Target: chaperone-modulator protein CbpM.

Target sequence: MSNEVIISSVTVLDDNTRFTLLELCRLGQTSAEWVIELVEEGVLEPEGSEIGDWRFGADALKRLQAVQRLQRDLRINLPGAALVLELLEEVEMLRQRYES

Starting minibinder sequence: HIRVVIAPRDDEINVLLRERGELIAHAVVRRRRGATVVFVSDDGRRFRARVLGPNEVRVSLIDN

All structures and binding changes here come from a computational model assessing predicted interfaces, not from measurement.

## Step 1: p.Ala7Val+p.Asp63Leu

Binder Ala7 lies in strand 1 and Asp63 in the C-terminal loop. Their contacts are unknown because the starting design cannot be placed reliably on the target. Predicted direction of binding: sharply upward.

Val7 meets target Phe19 and Leu27, while Leu63 rests against target Asn3 and Val5 and pairs backbones with Asn3. Added hydrophobic contact probably helps, though neither substitution can be credited alone. Both are carried forward as the baseline.

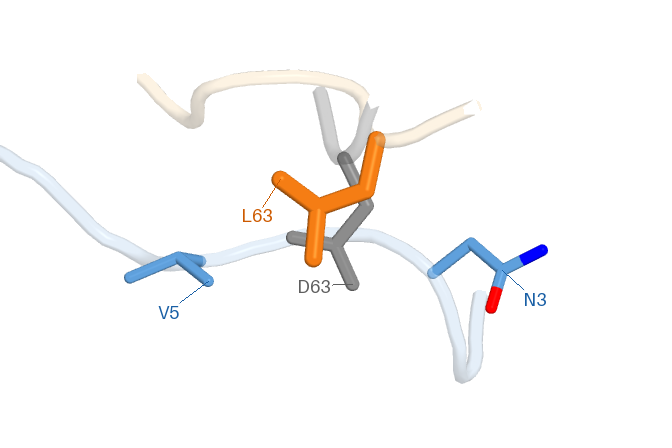
Binder p.Asp63Leu beside target Asn3 and Val5, with the old side chain gray, the new one orange and target residues blue. Each close-up shows one of several predicted models, with close polar atoms joined by dashes; the text follows the consensus of the predictions, so the two can differ.

## Step 2: p.Ile6Ser+p.Val57Gln

Binder Ile6, in strand 1, contacts target Thr11; Val57, in strand 6, grazes target Ser8, Ser9 and Val10. This variant, modelled against the target: a large loss in affinity.

The binder no longer docks convincingly. Making two β-favoring, hydrophobic residues polar may undermine the strands that meet the target. The baseline stands.

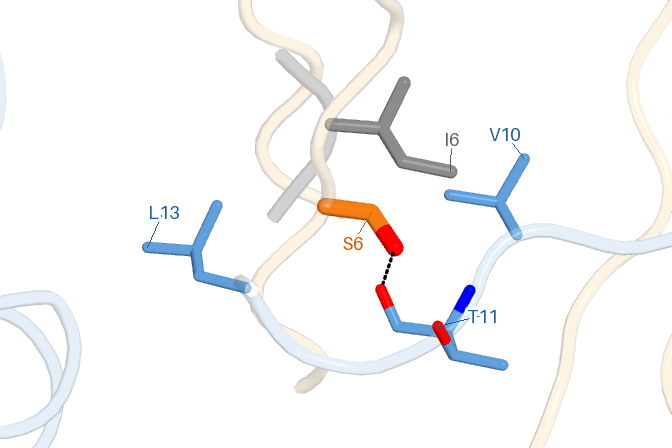
Binder p.Ile6Ser with target Val10, Thr11 and Leu13.

## Step 3: p.Arg9Asp

Binder Arg9, in the loop after strand 1, hydrogen-bonds to target Gln65. The substitution versus the baseline: stronger predicted binding.

Asp9 touches target Lys62 and forms a salt bridge with Arg69. Binder Val7 shifts from target Phe19 and Leu27 to Ala58, Leu61 and Lys62, and binder Asn14 leaves target Leu27. Removing a positive charge beside this basic helix plausibly lets the binder settle better. Asp9 joins the baseline.

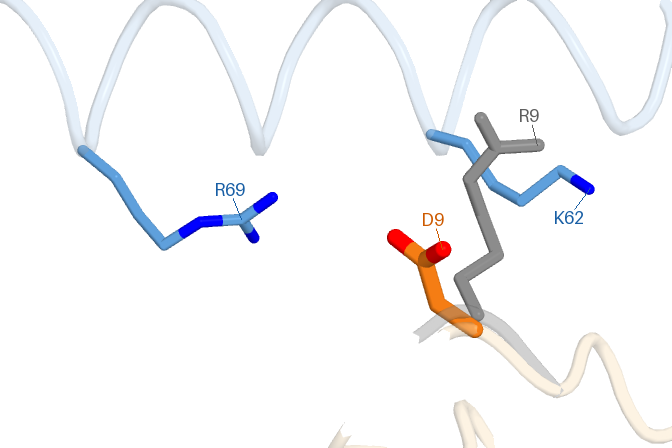
Binder p.Arg9Asp with target Lys62 and Arg69, the old binder superimposed on the new pose.

## Step 4: p.Leu63Phe

Binder Leu63 lies against target Asn3 and Val5. The computed result is essentially no change from the baseline.

Phe63 keeps those contacts and the backbone pairing, gains further hydrogen bonding to Asn3 and reaches target Glu4. The extra contacts bring no evident benefit, so leucine stays.

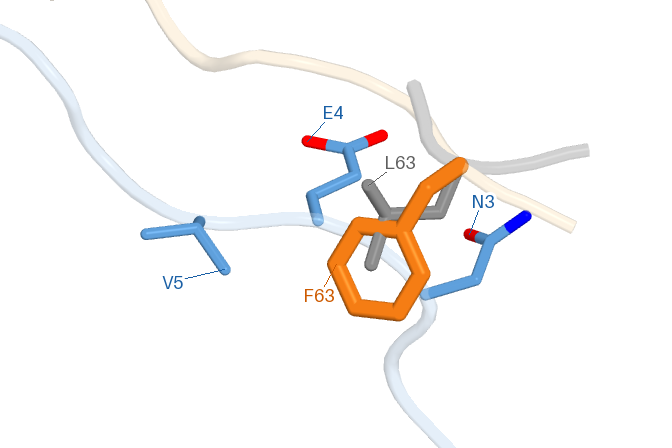
Binder p.Leu63Phe with target Asn3, Glu4 and Val5.

## Step 5: p.Arg18Phe

Binder Arg18, in strand 2, forms a salt bridge with target Glu23 and hydrogen-bonds to the backbone of the target's own Arg18. Relative to the baseline, the substitution lowers predicted affinity.

Phe18 leans on target Thr17 and Phe19, but the ring can make neither polar interaction, and its packing apparently fails to compensate. Arginine is retained.

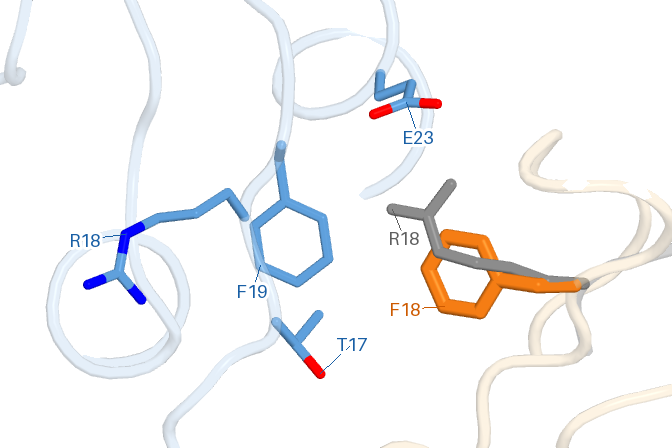
Binder p.Arg18Phe with target Thr17, Arg18, Phe19 and Glu23.

## Step 6: p.Val7Met

Binder Val7 nestles among target Leu13, Ala58, Leu61 and Lys62. Expected direction of binding: sharply downward.

Met7 keeps Ala58 and Leu61 but trades Leu13 and Lys62 for target Phe19. Elsewhere, binder Leu23 loses its packing against target Arg26, while binder Leu63 gains hydrogen bonding to target Asn3. The longer side chain probably fits poorly and displaces the binder. Valine stays.

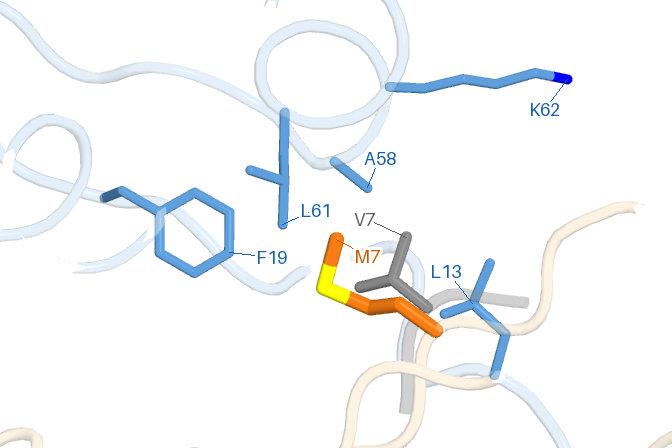
Binder p.Val7Met with target Leu13, Phe19, Ala58, Leu61 and Lys62.

## Step 7: p.Asp42Ile+p.Glu56Gln

Binder loop residue Asp42 forms a salt bridge with target Arg26, and Glu56, in strand 6, contacts target Thr11. This variant, modelled against the target: a large drop in affinity.

Ile42 finds no lasting partner, Gln56 only brushes target Val10 and Thr11, and binder Ile24 loses its backbone hydrogen bond with Arg26. A loosened hold on Arg26 is a likely cause, although Gln56 may contribute. Neither is kept.

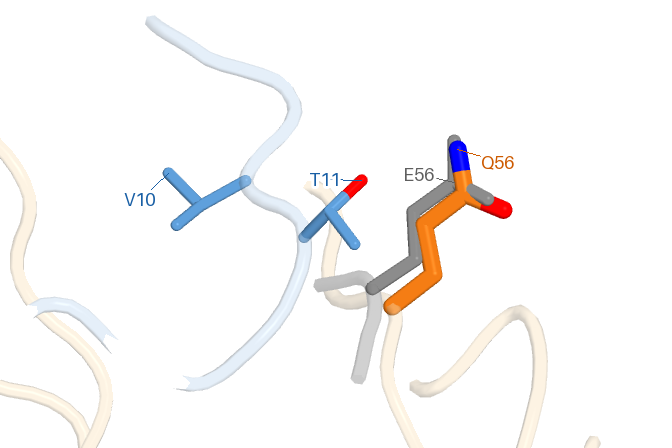
Binder p.Glu56Gln with target Val10 and Thr11.

## Step 8: p.Leu16Ile

Binder Leu16, in strand 2, sits against target Phe19 and Leu27. The substitution versus the baseline: stronger computed binding.

Ile16 touches the same residues, so contacts alone do not explain the gain. Its β-branched shape may suit the strand or fit this hydrophobic patch more closely. Ile16 enters the baseline.

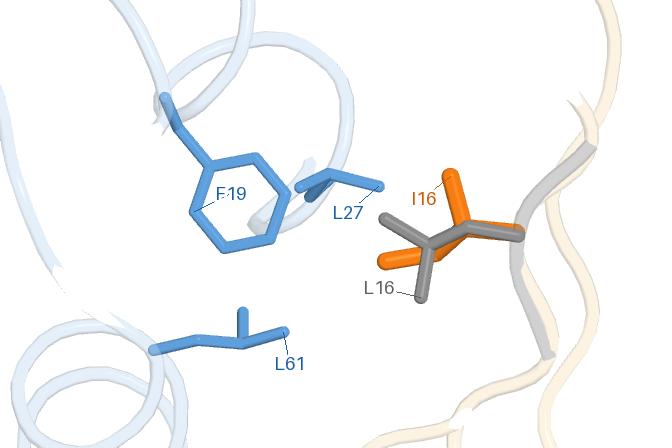
Binder p.Leu16Ile with target Phe19, Leu27 and Leu61.

## Step 9: p.Arg58Gln

Binder Arg58, in strand 6, lies along target Ile6. The prediction shows no appreciable change from the baseline.

Gln58 preserves the contact, and binder Ser60 now reaches the same isoleucine. The positive charge seems dispensable against this nonpolar partner, but the baseline keeps arginine.

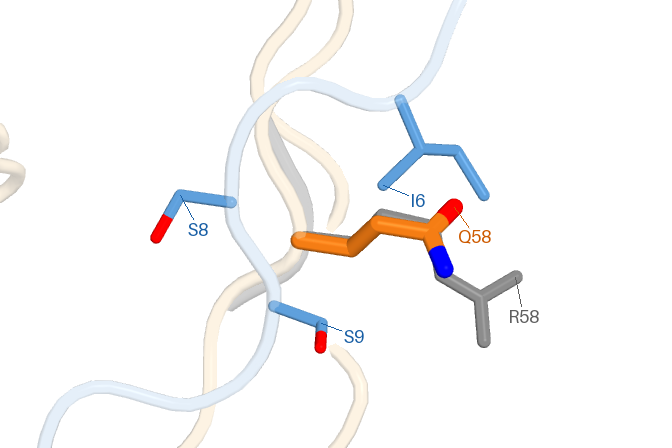
Binder p.Arg58Gln with target Ile6, Ser8 and Ser9.

## Step 10: p.Ala25Gly

Binder Ala25, in strand 3, makes only glancing contact with target Arg26. The substitution keeps predicted affinity near baseline.

Gly25 is similarly peripheral, suggesting that the methyl group adds little to the interface. Alanine remains.

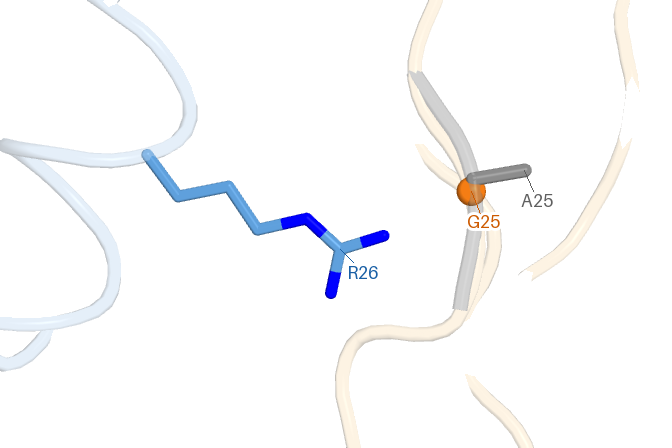
Binder p.Ala25Gly with target Arg26.

## Step 11: p.Val5Arg

Binder Val5, in strand 1, contacts target Thr17. Predicted direction of binding: downward.

Arg5 instead forms a salt bridge with target Asp14. The new charge pair may not repay the loss of a compact, strand-favoring residue against Thr17. Valine is retained.

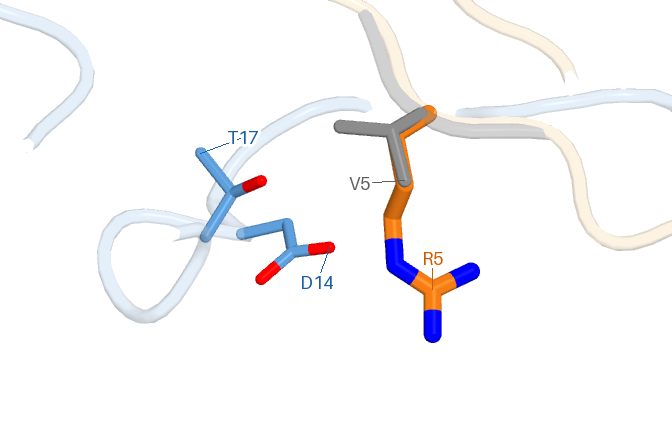
Binder p.Val5Arg with target Asp14 and Thr17.

## Step 12: p.His26Phe+p.Ser60Val

Binder His26, in strand 3, rests on target Leu27; Ser60, in strand 6, hydrogen-bonds to target Glu4. This variant, modelled against the target: a loss in affinity.

Phe26 still meets Leu27. Val60 touches target Glu4, Val5 and Ile6 but lacks the hydrogen bond, and binder Ile62 loses contact with Glu4. Removing a hydroxyl beside that carboxylate may be the cost, though the substitutions are not tested separately. Both are dropped.

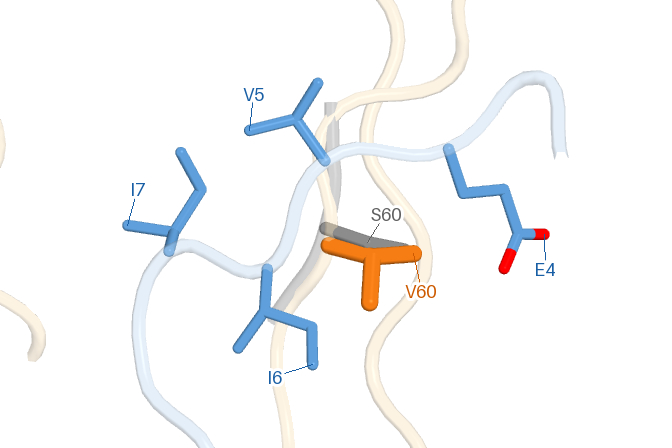
Binder p.Ser60Val with target Glu4, Val5, Ile6 and Ile7.

## Step 13: p.Gly21Ile+p.Asp42Glu

Both binder positions are in loops: Gly21 skims target Glu23, and Asp42 pairs with target Arg26. The variant versus the baseline: much weaker predicted binding.

No dependable bound arrangement emerges. Isoleucine may distort a turn that needs glycine, or the longer glutamate may misplace the charge; the result cannot distinguish these. The baseline is unchanged.

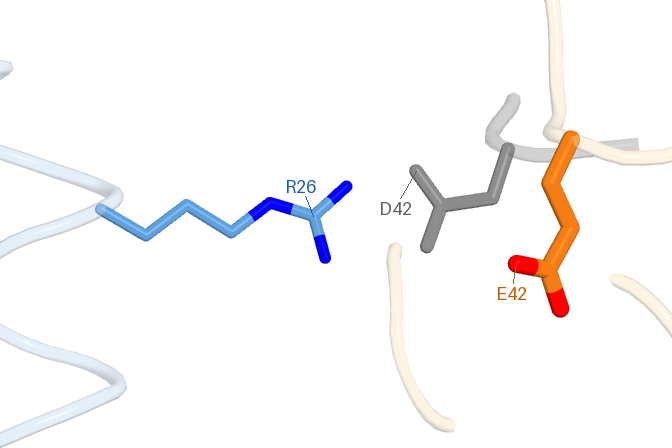
Binder p.Asp42Glu with target Arg26, the variant superimposed on the earlier design's pose.

## Step 14: p.Val59Arg

Binder Val59, in strand 6, pairs its backbone with target Ile7 and Ser8. The computed result is a large regression from the baseline.

Arg59 keeps the pairing, presses against both residues and adds a hydrogen bond to Ser8. These contacts do not explain the decline; perhaps a long, charged side chain supports the sheet less well. Valine stays.

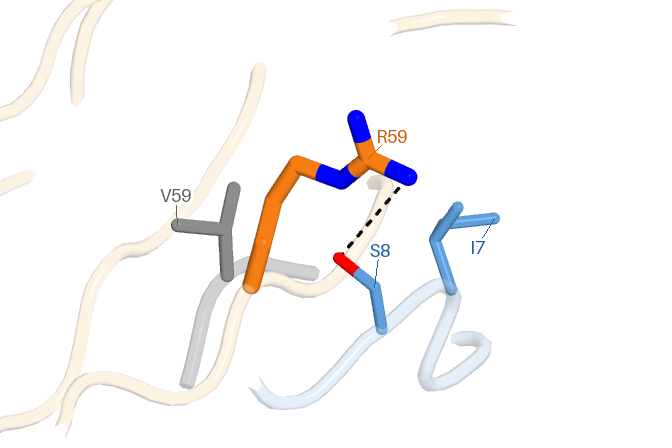
Binder p.Val59Arg with target Ile7 and Ser8.

## Step 15: p.Asp9Thr

Binder Asp9 contacts target Lys62 and forms a salt bridge with Arg69. The substitution leaves expected affinity about at baseline.

Thr9 lacks the salt bridge and only grazes target Lys62 and Gln65. This suggests that the gain in step 3 owes more to removing arginine than to pairing with Arg69. Aspartate remains.

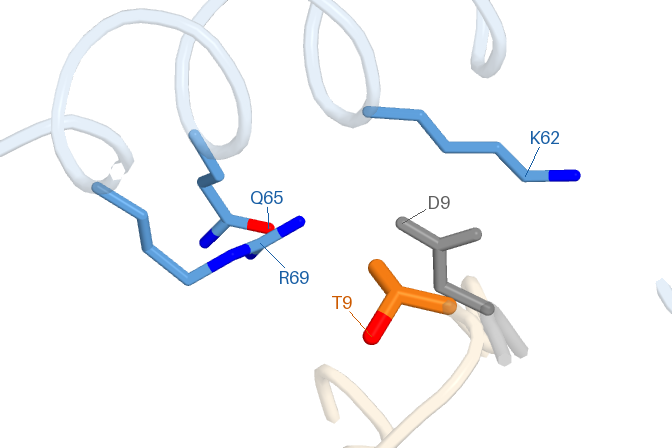
Binder p.Asp9Thr with target Lys62, Gln65 and Arg69.

## Step 16: p.Leu63Met

Binder Leu63 touches target Asn3 and Val5 and pairs backbones with Asn3. Predicted shift in binding: essentially none.

Met63 reproduces these interactions. As with phenylalanine, the chain end appears to have room for a differently shaped hydrophobic side chain. Leucine is kept.

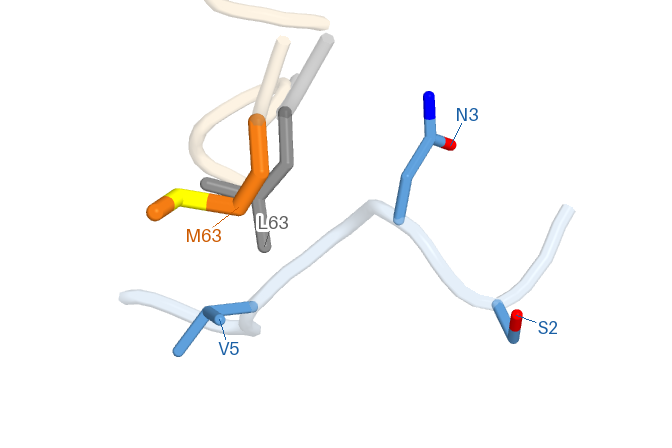
Binder p.Leu63Met with target Ser2, Asn3 and Val5.

## Step 17: p.Asp9Glu+p.Asn55Asp

Binder Asp9 engages target Lys62 and Arg69, while binder loop residue Asn55 brushes target Val10, Thr11 and Val12. This variant, modelled against the target: no clear change in affinity.

Glu9 keeps its partners and adds target Gln65, while Asp55 stays marginal. Binder Asp10 gains a salt bridge with Arg69, and binder Pro8 loses target Leu13. Further charge pairing here seems to offer little net benefit. Neither substitution is carried forward.

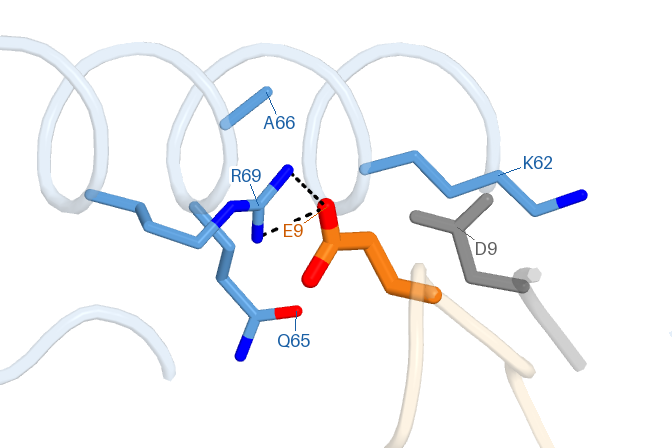
Binder p.Asp9Glu with target Lys62, Gln65, Ala66 and Arg69.

## Final design

The best design is the baseline set in step 8, p.Ala7Val+p.Arg9Asp+p.Leu16Ile+p.Asp63Leu. Its interface is modelled with confidence, and its predicted binding is far better than that of the start.

Final sequence: HIRVVIVPDDDEINVILRERGELIAHAVVRRRRGATVVFVSDDGRRFRARVLGPNEVRVSLILN

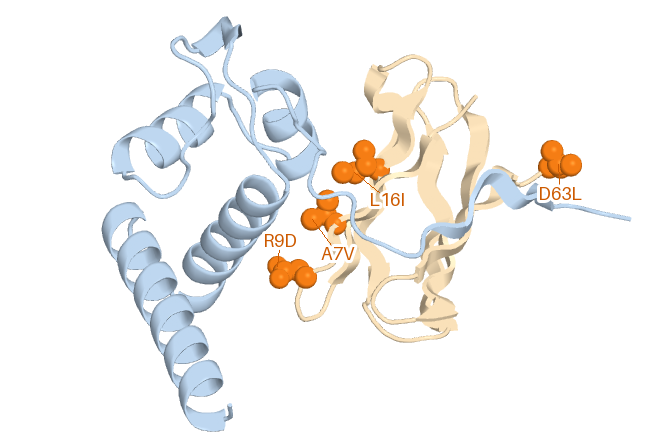
The whole final complex, with the target pale blue, the binder pale orange and side chains that differ from the start as orange spheres.

## What CbpM wants from a binder

The predictions favor a strand that pairs with the target's N-terminal segment: binder Val57, Val59, Leu61 and Leu63 bond to the backbone of target Val10, Ser8, Ile7, Val5 and Asn3. Valine is much preferred to arginine at binder position 59, whereas 63 accepts leucine, phenylalanine or methionine.

They also favor β-branched hydrophobic residues in the first two strands: binder Val7 among target Leu13, Ala58, Leu61 and Lys62, binder Ile16 on target Phe19 and Leu27, and binder Val5 on target Thr17. Polar partners complete the interface, with binder Arg18 facing target Glu23 and, on the less certain evidence of paired substitutions, binder Asp42 and Ser60 facing target Arg26 and Glu4. Binder position 9 can be acidic or small and neutral.

The predictions disfavor arginine at binder positions 5, 9 and 59, methionine at 7 and phenylalanine at 18. They also argue against making 6 and 57 polar together, or combining isoleucine at 21 with glutamate at 42. Additional contacts alone are no assurance of stronger predicted binding.